The target is a DUF2283 domain-containing protein from Thermoproteota.

Target sequence: MEKGLAERRPKQYYVEDIERLWIEYDRQTDTLYIYFADKNEEPEEALLVGEDIIVGVKGDKLLSITVNEFSRRIGLEKY

Starting nanobody binder, numbered sequentially along the chain: EVQLVESGGGLVQPGGSLRLSCVGSGRMASVKTMGWYRQAPGQEPEFLARITMFGKTDYADSVKGRFTISRDLAKSTVYLQMDYLKPEDTAVYYCNAEKQFSDSGAWGQGTQVTVSS

Co-folded model of the target and the binder:
């Protein structure tokens, strides 16, 4: 699939082992932390995606997704 | 490794203000929050404030309304503005970084704050 000009494929990151998924929610800051790696791994970059998502990566490997204002994104504002 | 260095402590009169600074260096991409604790002699450390990657803040009730945490991303620096200081605020103040994927965080060496006439 080629378009010729300024062609950029969307950046893709991979998850090495989905069985290492774990989730932490911080109610005080309304921040959801999603981890796809062991506690021994460290991201090399933190990339802001839009205003409310940060992804932690190491090369092409996705290590974490952090979601700001999580309750509003899933419609739980009345809680 | 993450390294943290505090500054800005000192002697201040009751009702006065101080601004603490914490400069971070090293593998900062692994840090999920930065924050402040304090410890007076003979007491357990007390959580004061923390700030997330998005700038969201969380404060201990004991300091809410008097202390403000903020950050300067370009300088990798977190600040604690302390207003209306009381003698009870006398302590060593420590900067802390909570890391993703680690059982341990990083701590600064501490800076002394003394509130006295």
């Amino acid at each position: 699939m080629e378009k010729g000009l300024a062609e950029r494929r969307p950046k893709q990151y991979y998850v090495e082992d989905i069985e290492r998924l774990w989730i932490e929610y911080d109610r005080q800051t309304d921040t959801l932390y999603i981890y796809f790696a062991d506690k021994n791994e460290e991201p090399e970059e933190a990339l802001l995606v839009g205003e409310d998502i940060i992804v932690g990566v190491k090369g092409d490997k996705l290590l974490s997704i952090t979601v700001n204002e999580f309750s509003r994104r899933i419609g739980l504002e009345k809680y | 490794e993450v390294q943290l260095v505090e500054s800005g402590g000192g002697l201040v009169q009751p009702g006065g203000s101080l601004r603490l600074s914490c400069v971070g260096s090293g593998r900062m991409a692994s840090v999920k929050t930065m924050g402040w604790y304090r410890q007076a002699p003979g007491q357990e450390p007390e959580f004061l404030a923390r700030i997330t990657m998005f700038g969201k803040t969380d404060y201990a009730d004991s300091v809410k309304g008097r202390f403000t945490i903020s950050r300067d991303l370009a300088k990798s620096t977190v600040y604690l503005q302390m207003d209306y200081l009381k003698p009870e605020d006398t302590a060593v103040y420590y900067c802390n970084a909570e890391k993703q994927f680690s059982d341990s965080g990083a701590w600064g060496q501490g800076t002394q704050v003394t509130v006295s006439s």

None of these binders has been made or tested, so all structures and binding effects are computed predictions.

## Design 1

Claim: the F54L+K99R variant and the starting binder are predicted to bind about equally. True or false?

Result: False; the variant is predicted to bind better and becomes the baseline. In CDR2, the smaller leucine keeps target D52, I54 and N68 but gives up I53 and T66, and binder M53 loses target I54. In CDR3, arginine preserves lysine's salt bridge to target E42. These contacts do not explain the gain.

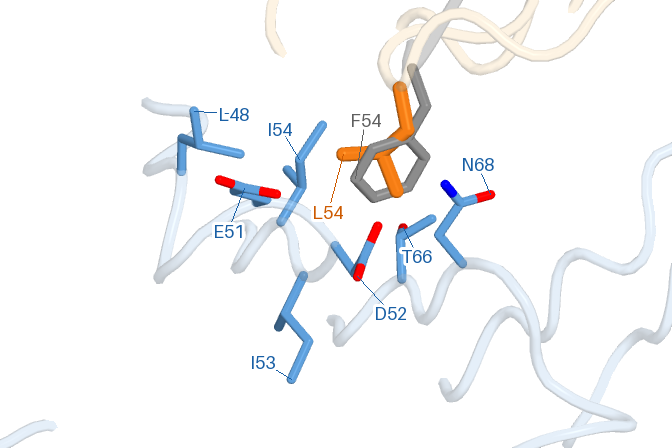
F54L near target D52, I54 and N68, with the old side chain gray, the new one orange and target residues blue. Here and below, any dashes link polar atoms that lie close in one sampled model; a bond that most other predictions lack is treated as absent in the text.

## Design 2

How does L54R+D103S change predicted affinity for the target?

Result: It probably lowers it sharply, and no reliable pose emerges. Arginine puts a charge where leucine lay against hydrophobic target I54, while serine cannot form CDR3 D103's salt bridge to target K39. Either could be costly.

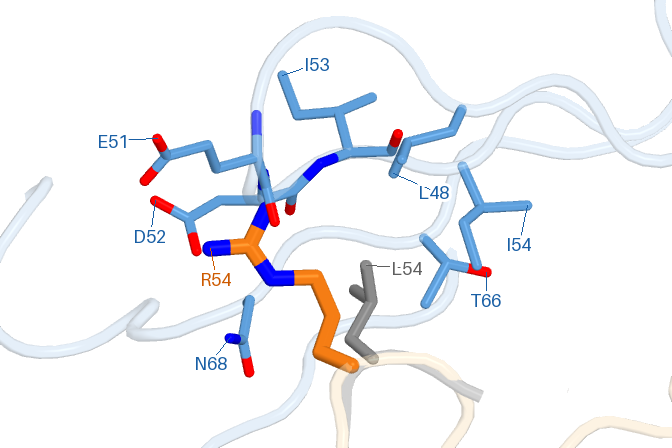
L54R, laid onto the earlier pose, near target D52, I54 and N68.

## Design 3

True or false: Q100Y+F101V weakens predicted binding.

Result: True, modelled binding weakens. In CDR3, Y100 keeps target Y35, adds Y33 and hydrogen-bonds to T66 instead of S64. V101 retains target Y35 and K39 and touches E42, but loses phenylalanine's reach to A37, E41, P43, L63 and S64. Binder D103's salt bridge also goes. Valine may be too small for this broad site.

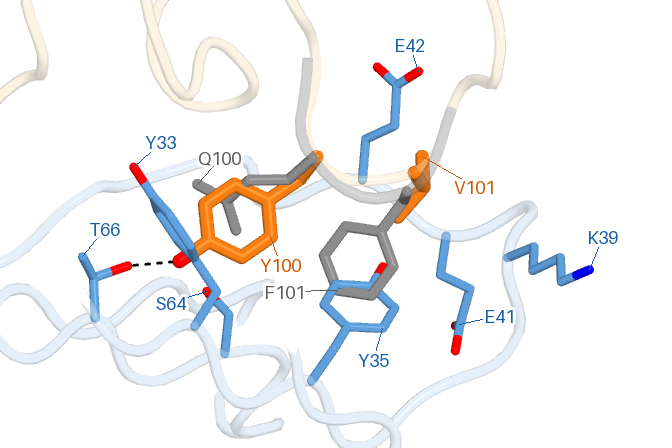
Q100Y+F101V near target Y33, Y35, K39 and T66.

## Design 4

Could you tell me whether L54I improves predicted affinity?

Result: No, predicted affinity drops steeply, leaving no trustworthy pose. Isoleucine is as hydrophobic as leucine but branches closer to the backbone, so shape may matter where the binder meets target D52, I54 and N68.

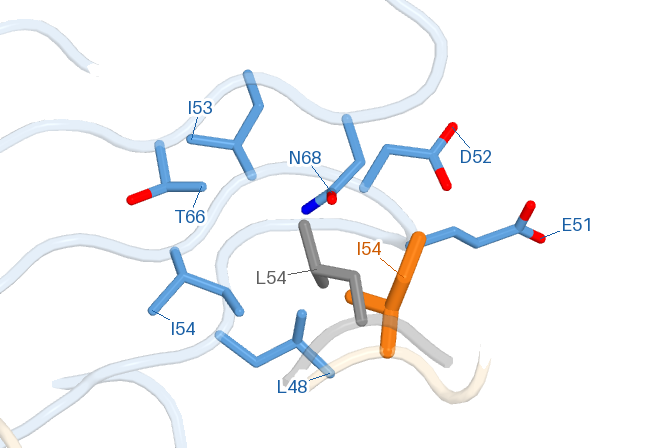
L54I near target D52, I54 and N68.

## Design 5

Tighter or looser predicted binding after L54F+G105E?

Result: Much looser, with no dependable pose predicted. Phenylalanine occupied position 54 in the starting binder, so suspicion falls on G105E. This CDR3 glycine makes no steady target contact, but glutamate could restrict the loop or be repelled by the largely acidic target.

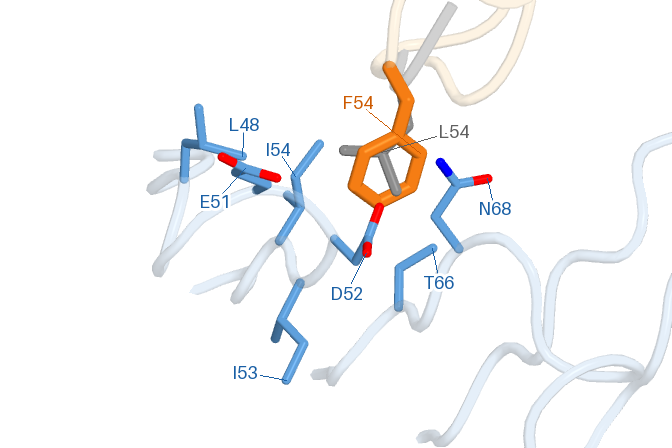
L54F near target I53, I54 and T66.

## Design 6

Claim: the A29Y+R50G variant and the baseline are predicted to bind about equally. True or false?

Result: False; the variant is predicted to bind far worse and finds no convincing pose. Tyrosine may crowd target E44 and E45, where CDR1's small A29 sits. Glycine also removes CDR2 R50's salt bridge to target D26, and the two effects cannot be separated.

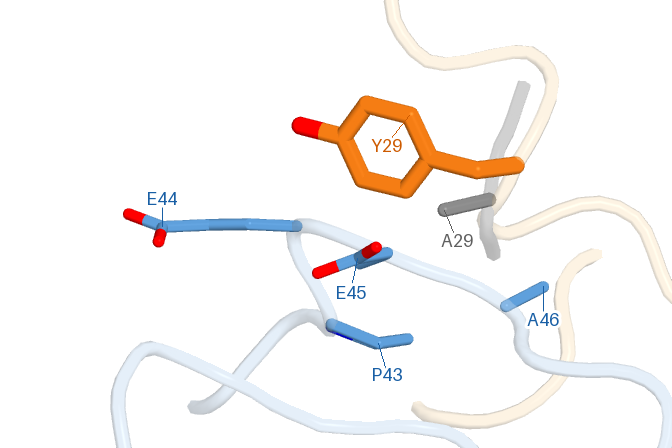
A29Y, laid onto the earlier pose, near target E44 and E45.

## Design 7

How does A29F+K32R change predicted affinity?

Result: It probably lowers it greatly, and the pose is uncertain. Binder position 29 again takes a large ring beside target E44 and E45. In CDR1, arginine keeps the charge K32 uses to pair with target E24, though it needs more room beside Y33. Crowding is plausible at either position.

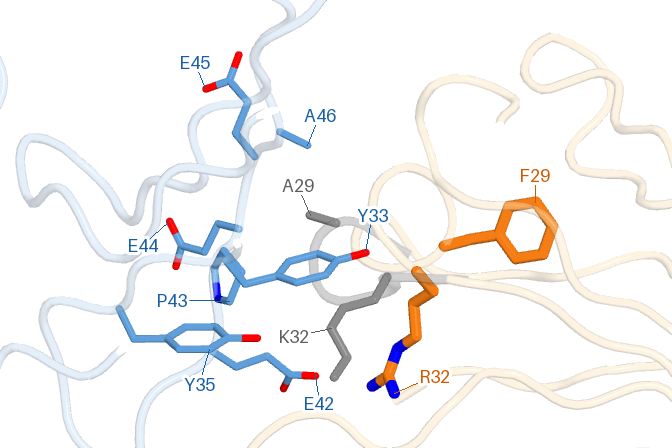
A29F+K32R, laid onto the earlier pose, near target Y33, E44 and E45.

## Design 8

True or false: D58V+Q100Y weakens predicted binding.

Result: False, modelled binding strengthens, and this becomes the baseline. Y100 trades glutamine's hydrogen bond to target S64 for packing against both Y33 and Y35, natural partners for an aromatic ring. In CDR2, V58 still touches target Q28 but sheds a negative charge, and binder R50 gains a hydrogen bond to Q28. Either change may help, and design 3's loss now looks more attributable to F101V.

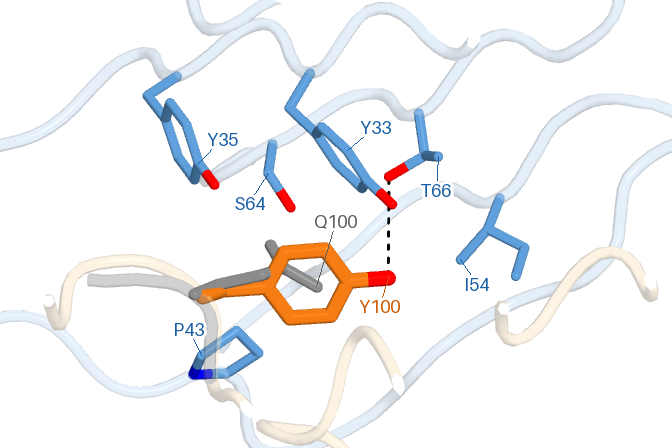
Q100Y near target Y33, Y35 and S64.

## Design 9

Could you tell me whether L54F improves predicted affinity?

Result: Yes, predicted affinity improves, and the baseline now carries this reversion. In design 8, leucine already reaches target D52, I53, I54, T66 and N68; phenylalanine touches the same residues, perhaps covering them more fully. Binder Y100 also gains target P43, while K56 loses N68. The outcome casts further suspicion on G105E in design 5, although the background differs.

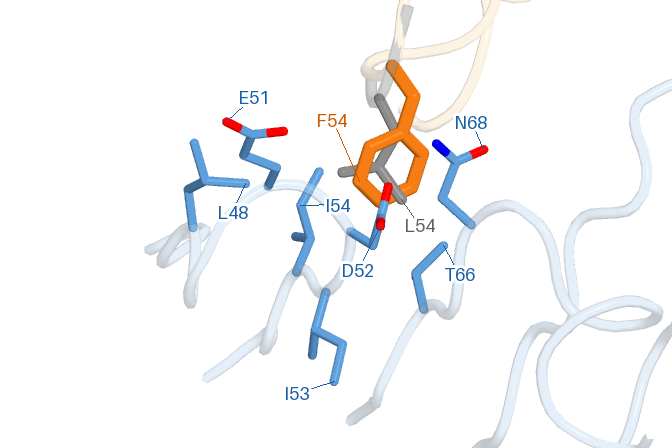
L54F near target D52, I53, I54, T66 and N68.

## Design 10

Tighter or looser predicted binding after A29S+S30A?

Result: Neither, really; predicted binding is similar and the baseline stands. S29 keeps target E45 and adds hydrogen bonds to the backbone of P43 and E44, while A30 touches E42 as serine did. The new bonds may only repay the cost of taking a hydroxyl out of water.

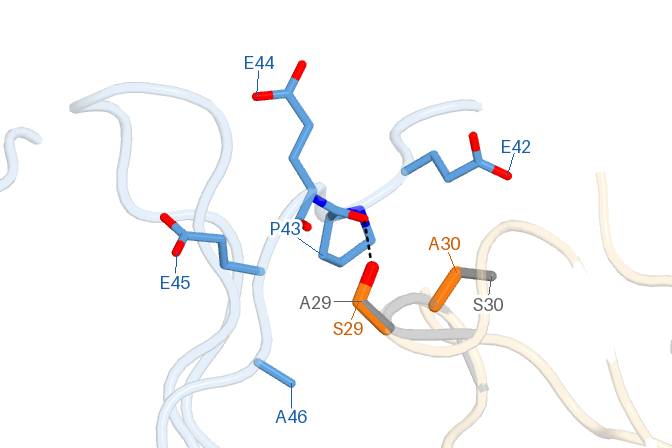
A29S+S30A near target E42, P43, E44 and E45.

## Design 11

Claim: the R27Y+V58F variant and the baseline are predicted to bind about equally. True or false?

Result: False; the variant is predicted to bind far worse, in a different pose. CDR1 R27's salt bridge to target E42 disappears, and Y27 instead meets N68 and the backbone of E51. F58 leaves target Q28 and only grazes E42. Lost charge pairing or added bulk could unsettle the original arrangement.

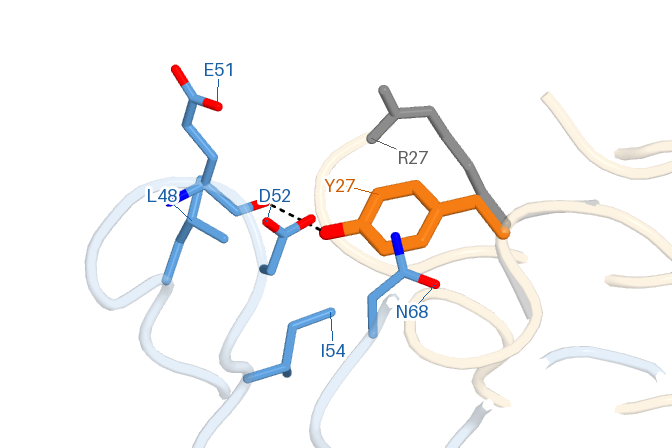
R27Y near target E51 and N68, with the old binder laid onto the new pose.

## Design 12

How does F54Y+F101K change predicted affinity?

Result: It probably lowers it substantially. Y54 adds target L48 and hydrogen bonds to the backbone of D52 and I53, but loses T66. K101 touches only target W22 and Y35, abandoning most of phenylalanine's site, and binder R27 and D103 lose their salt bridges. A flexible, charged chain seems a poor substitute for that ring, though F54Y may contribute.

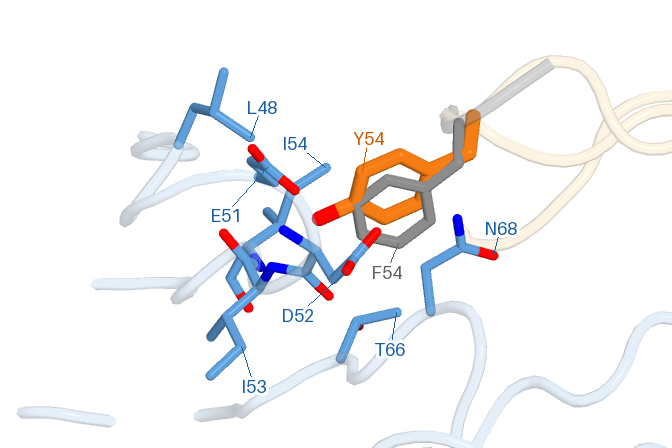
F54Y near target L48, D52, I53 and T66.

## Design 13

True or false: F101Y weakens predicted binding.

Result: False; modelled binding barely shifts, and the baseline stays. Tyrosine keeps target Y35, A37, E41 and L63, adds D38 and hydrogen-bonds to the backbone of F36, A37 and L63. It loses target K39, P43 and S64, so gains and losses may cancel. Either ring appears to suit this site.

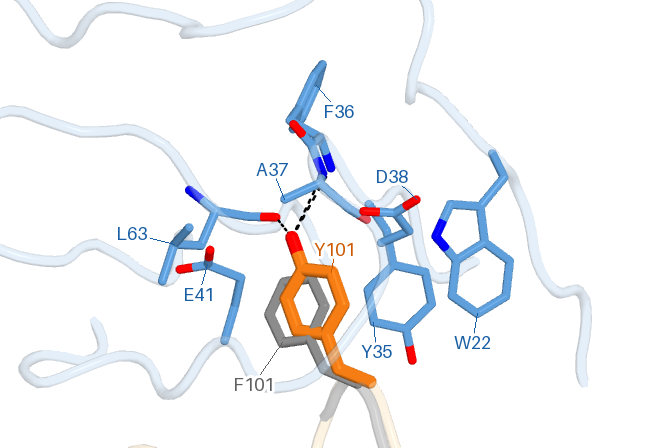
F101Y near target Y35, F36, A37 and L63.

## Design 14

Could you tell me whether A29S+Y100M improves predicted affinity?

Result: No, predicted affinity drops. M100 holds target Y35 but loses Y33 and P43, while S29 keeps E45 and bonds to P43's backbone. Binder R99 replaces R27 as the salt-bridge partner of target E42. Since A29S was tolerated in design 10, losing the ring is the likelier cause.

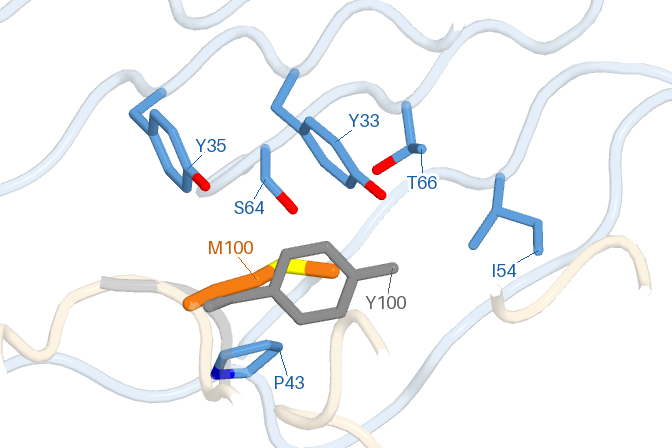
Y100M near target Y33, Y35 and P43.

## Design 15

Tighter or looser predicted binding after S30R+Y100A?

Result: Far looser in the prediction, and the pose shifts. R30 gains target Y35 and a salt bridge to E42, but A100 retains only Y33. Binder K32 loses its hydrogen bond to target Y35, and F101 loses A37. Removing the ring probably hurts, though the bulkier arginine may also displace the binder.

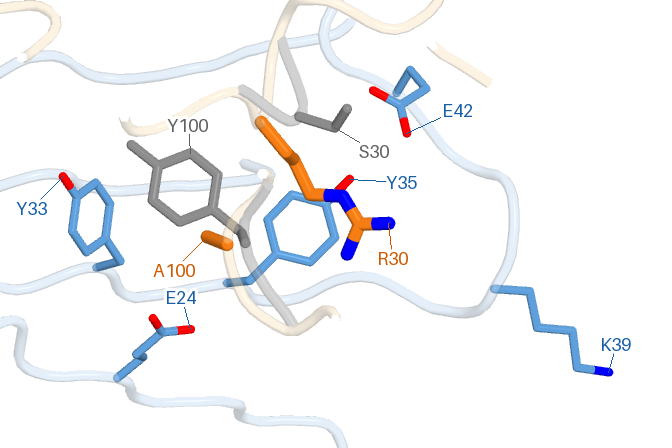
S30R+Y100A near target Y33, Y35 and E42, with the old binder laid onto the new pose.

## Design 16

Claim: the K32R+T52D variant and the baseline are predicted to bind about equally. True or false?

Result: False; the variant is predicted to bind worse. R32 preserves lysine's contacts with target E24, Y33 and Y35. In CDR2, T52 rested against target T29, whereas D52 only brushes T29, T31 and Y33. Weaker packing and an added negative charge may explain the loss, but K32R is never tried alone.

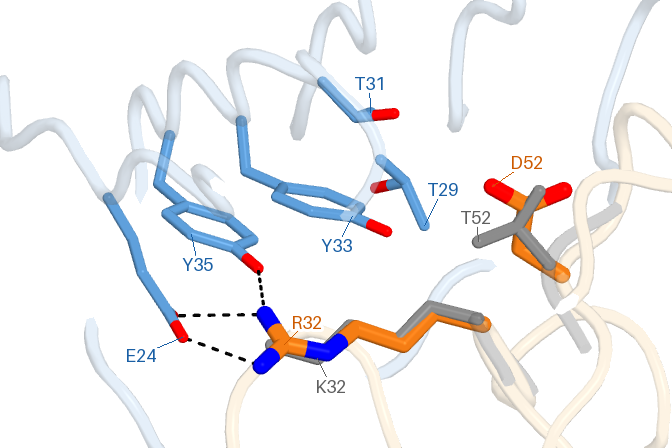
K32R+T52D near target E24, T29, Y33 and Y35.

## What the predictions favor

The best binder is design 9, carrying D58V+K99R+Q100Y. It is predicted to bind far better than the start, with moderate confidence in its interface.

Final sequence: EVQLVESGGGLVQPGGSLRLSCVGSGRMASVKTMGWYRQAPGQEPEFLARITMFGKTVYADSVKGRFTISRDLAKSTVYLQMDYLKPEDTAVYYCNAERYFSDSGAWGQGTQVTVSS

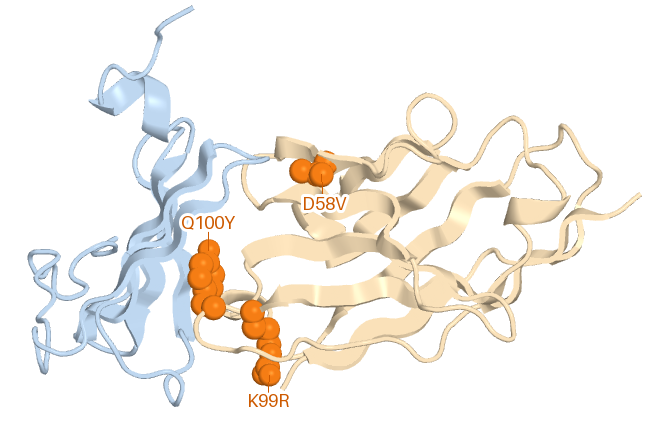
The final complex, with the target pale blue, the binder pale orange and side chains that differ from the start as orange spheres.

The predictions favor aromatic rings at three binder positions: F54 over the target strands bearing I53, I54 and T66; Y100 against target Y33, Y35 and P43; and phenylalanine or tyrosine at 101, beside target Y35, A37 and L63.

Around these rings, the favored design pairs charges: binder R27, K32, R50 and K56 meet target E42, E24, D26 and E69, respectively, and binder D103 meets target K39. Binder positions 29 and 30 suit alanine or serine. V58 and R99 are carried forward, but neither is tested alone, and R99 makes no steady contact in the final complex.

The clearest change to avoid is isoleucine at binder position 54. Evidence from paired changes also argues against large rings at 29, non-aromatic residues at 100 or 101, new acids at 52 or 105, and removing the charged partners. Extra hydrogen bonds alone do not reliably improve predicted binding.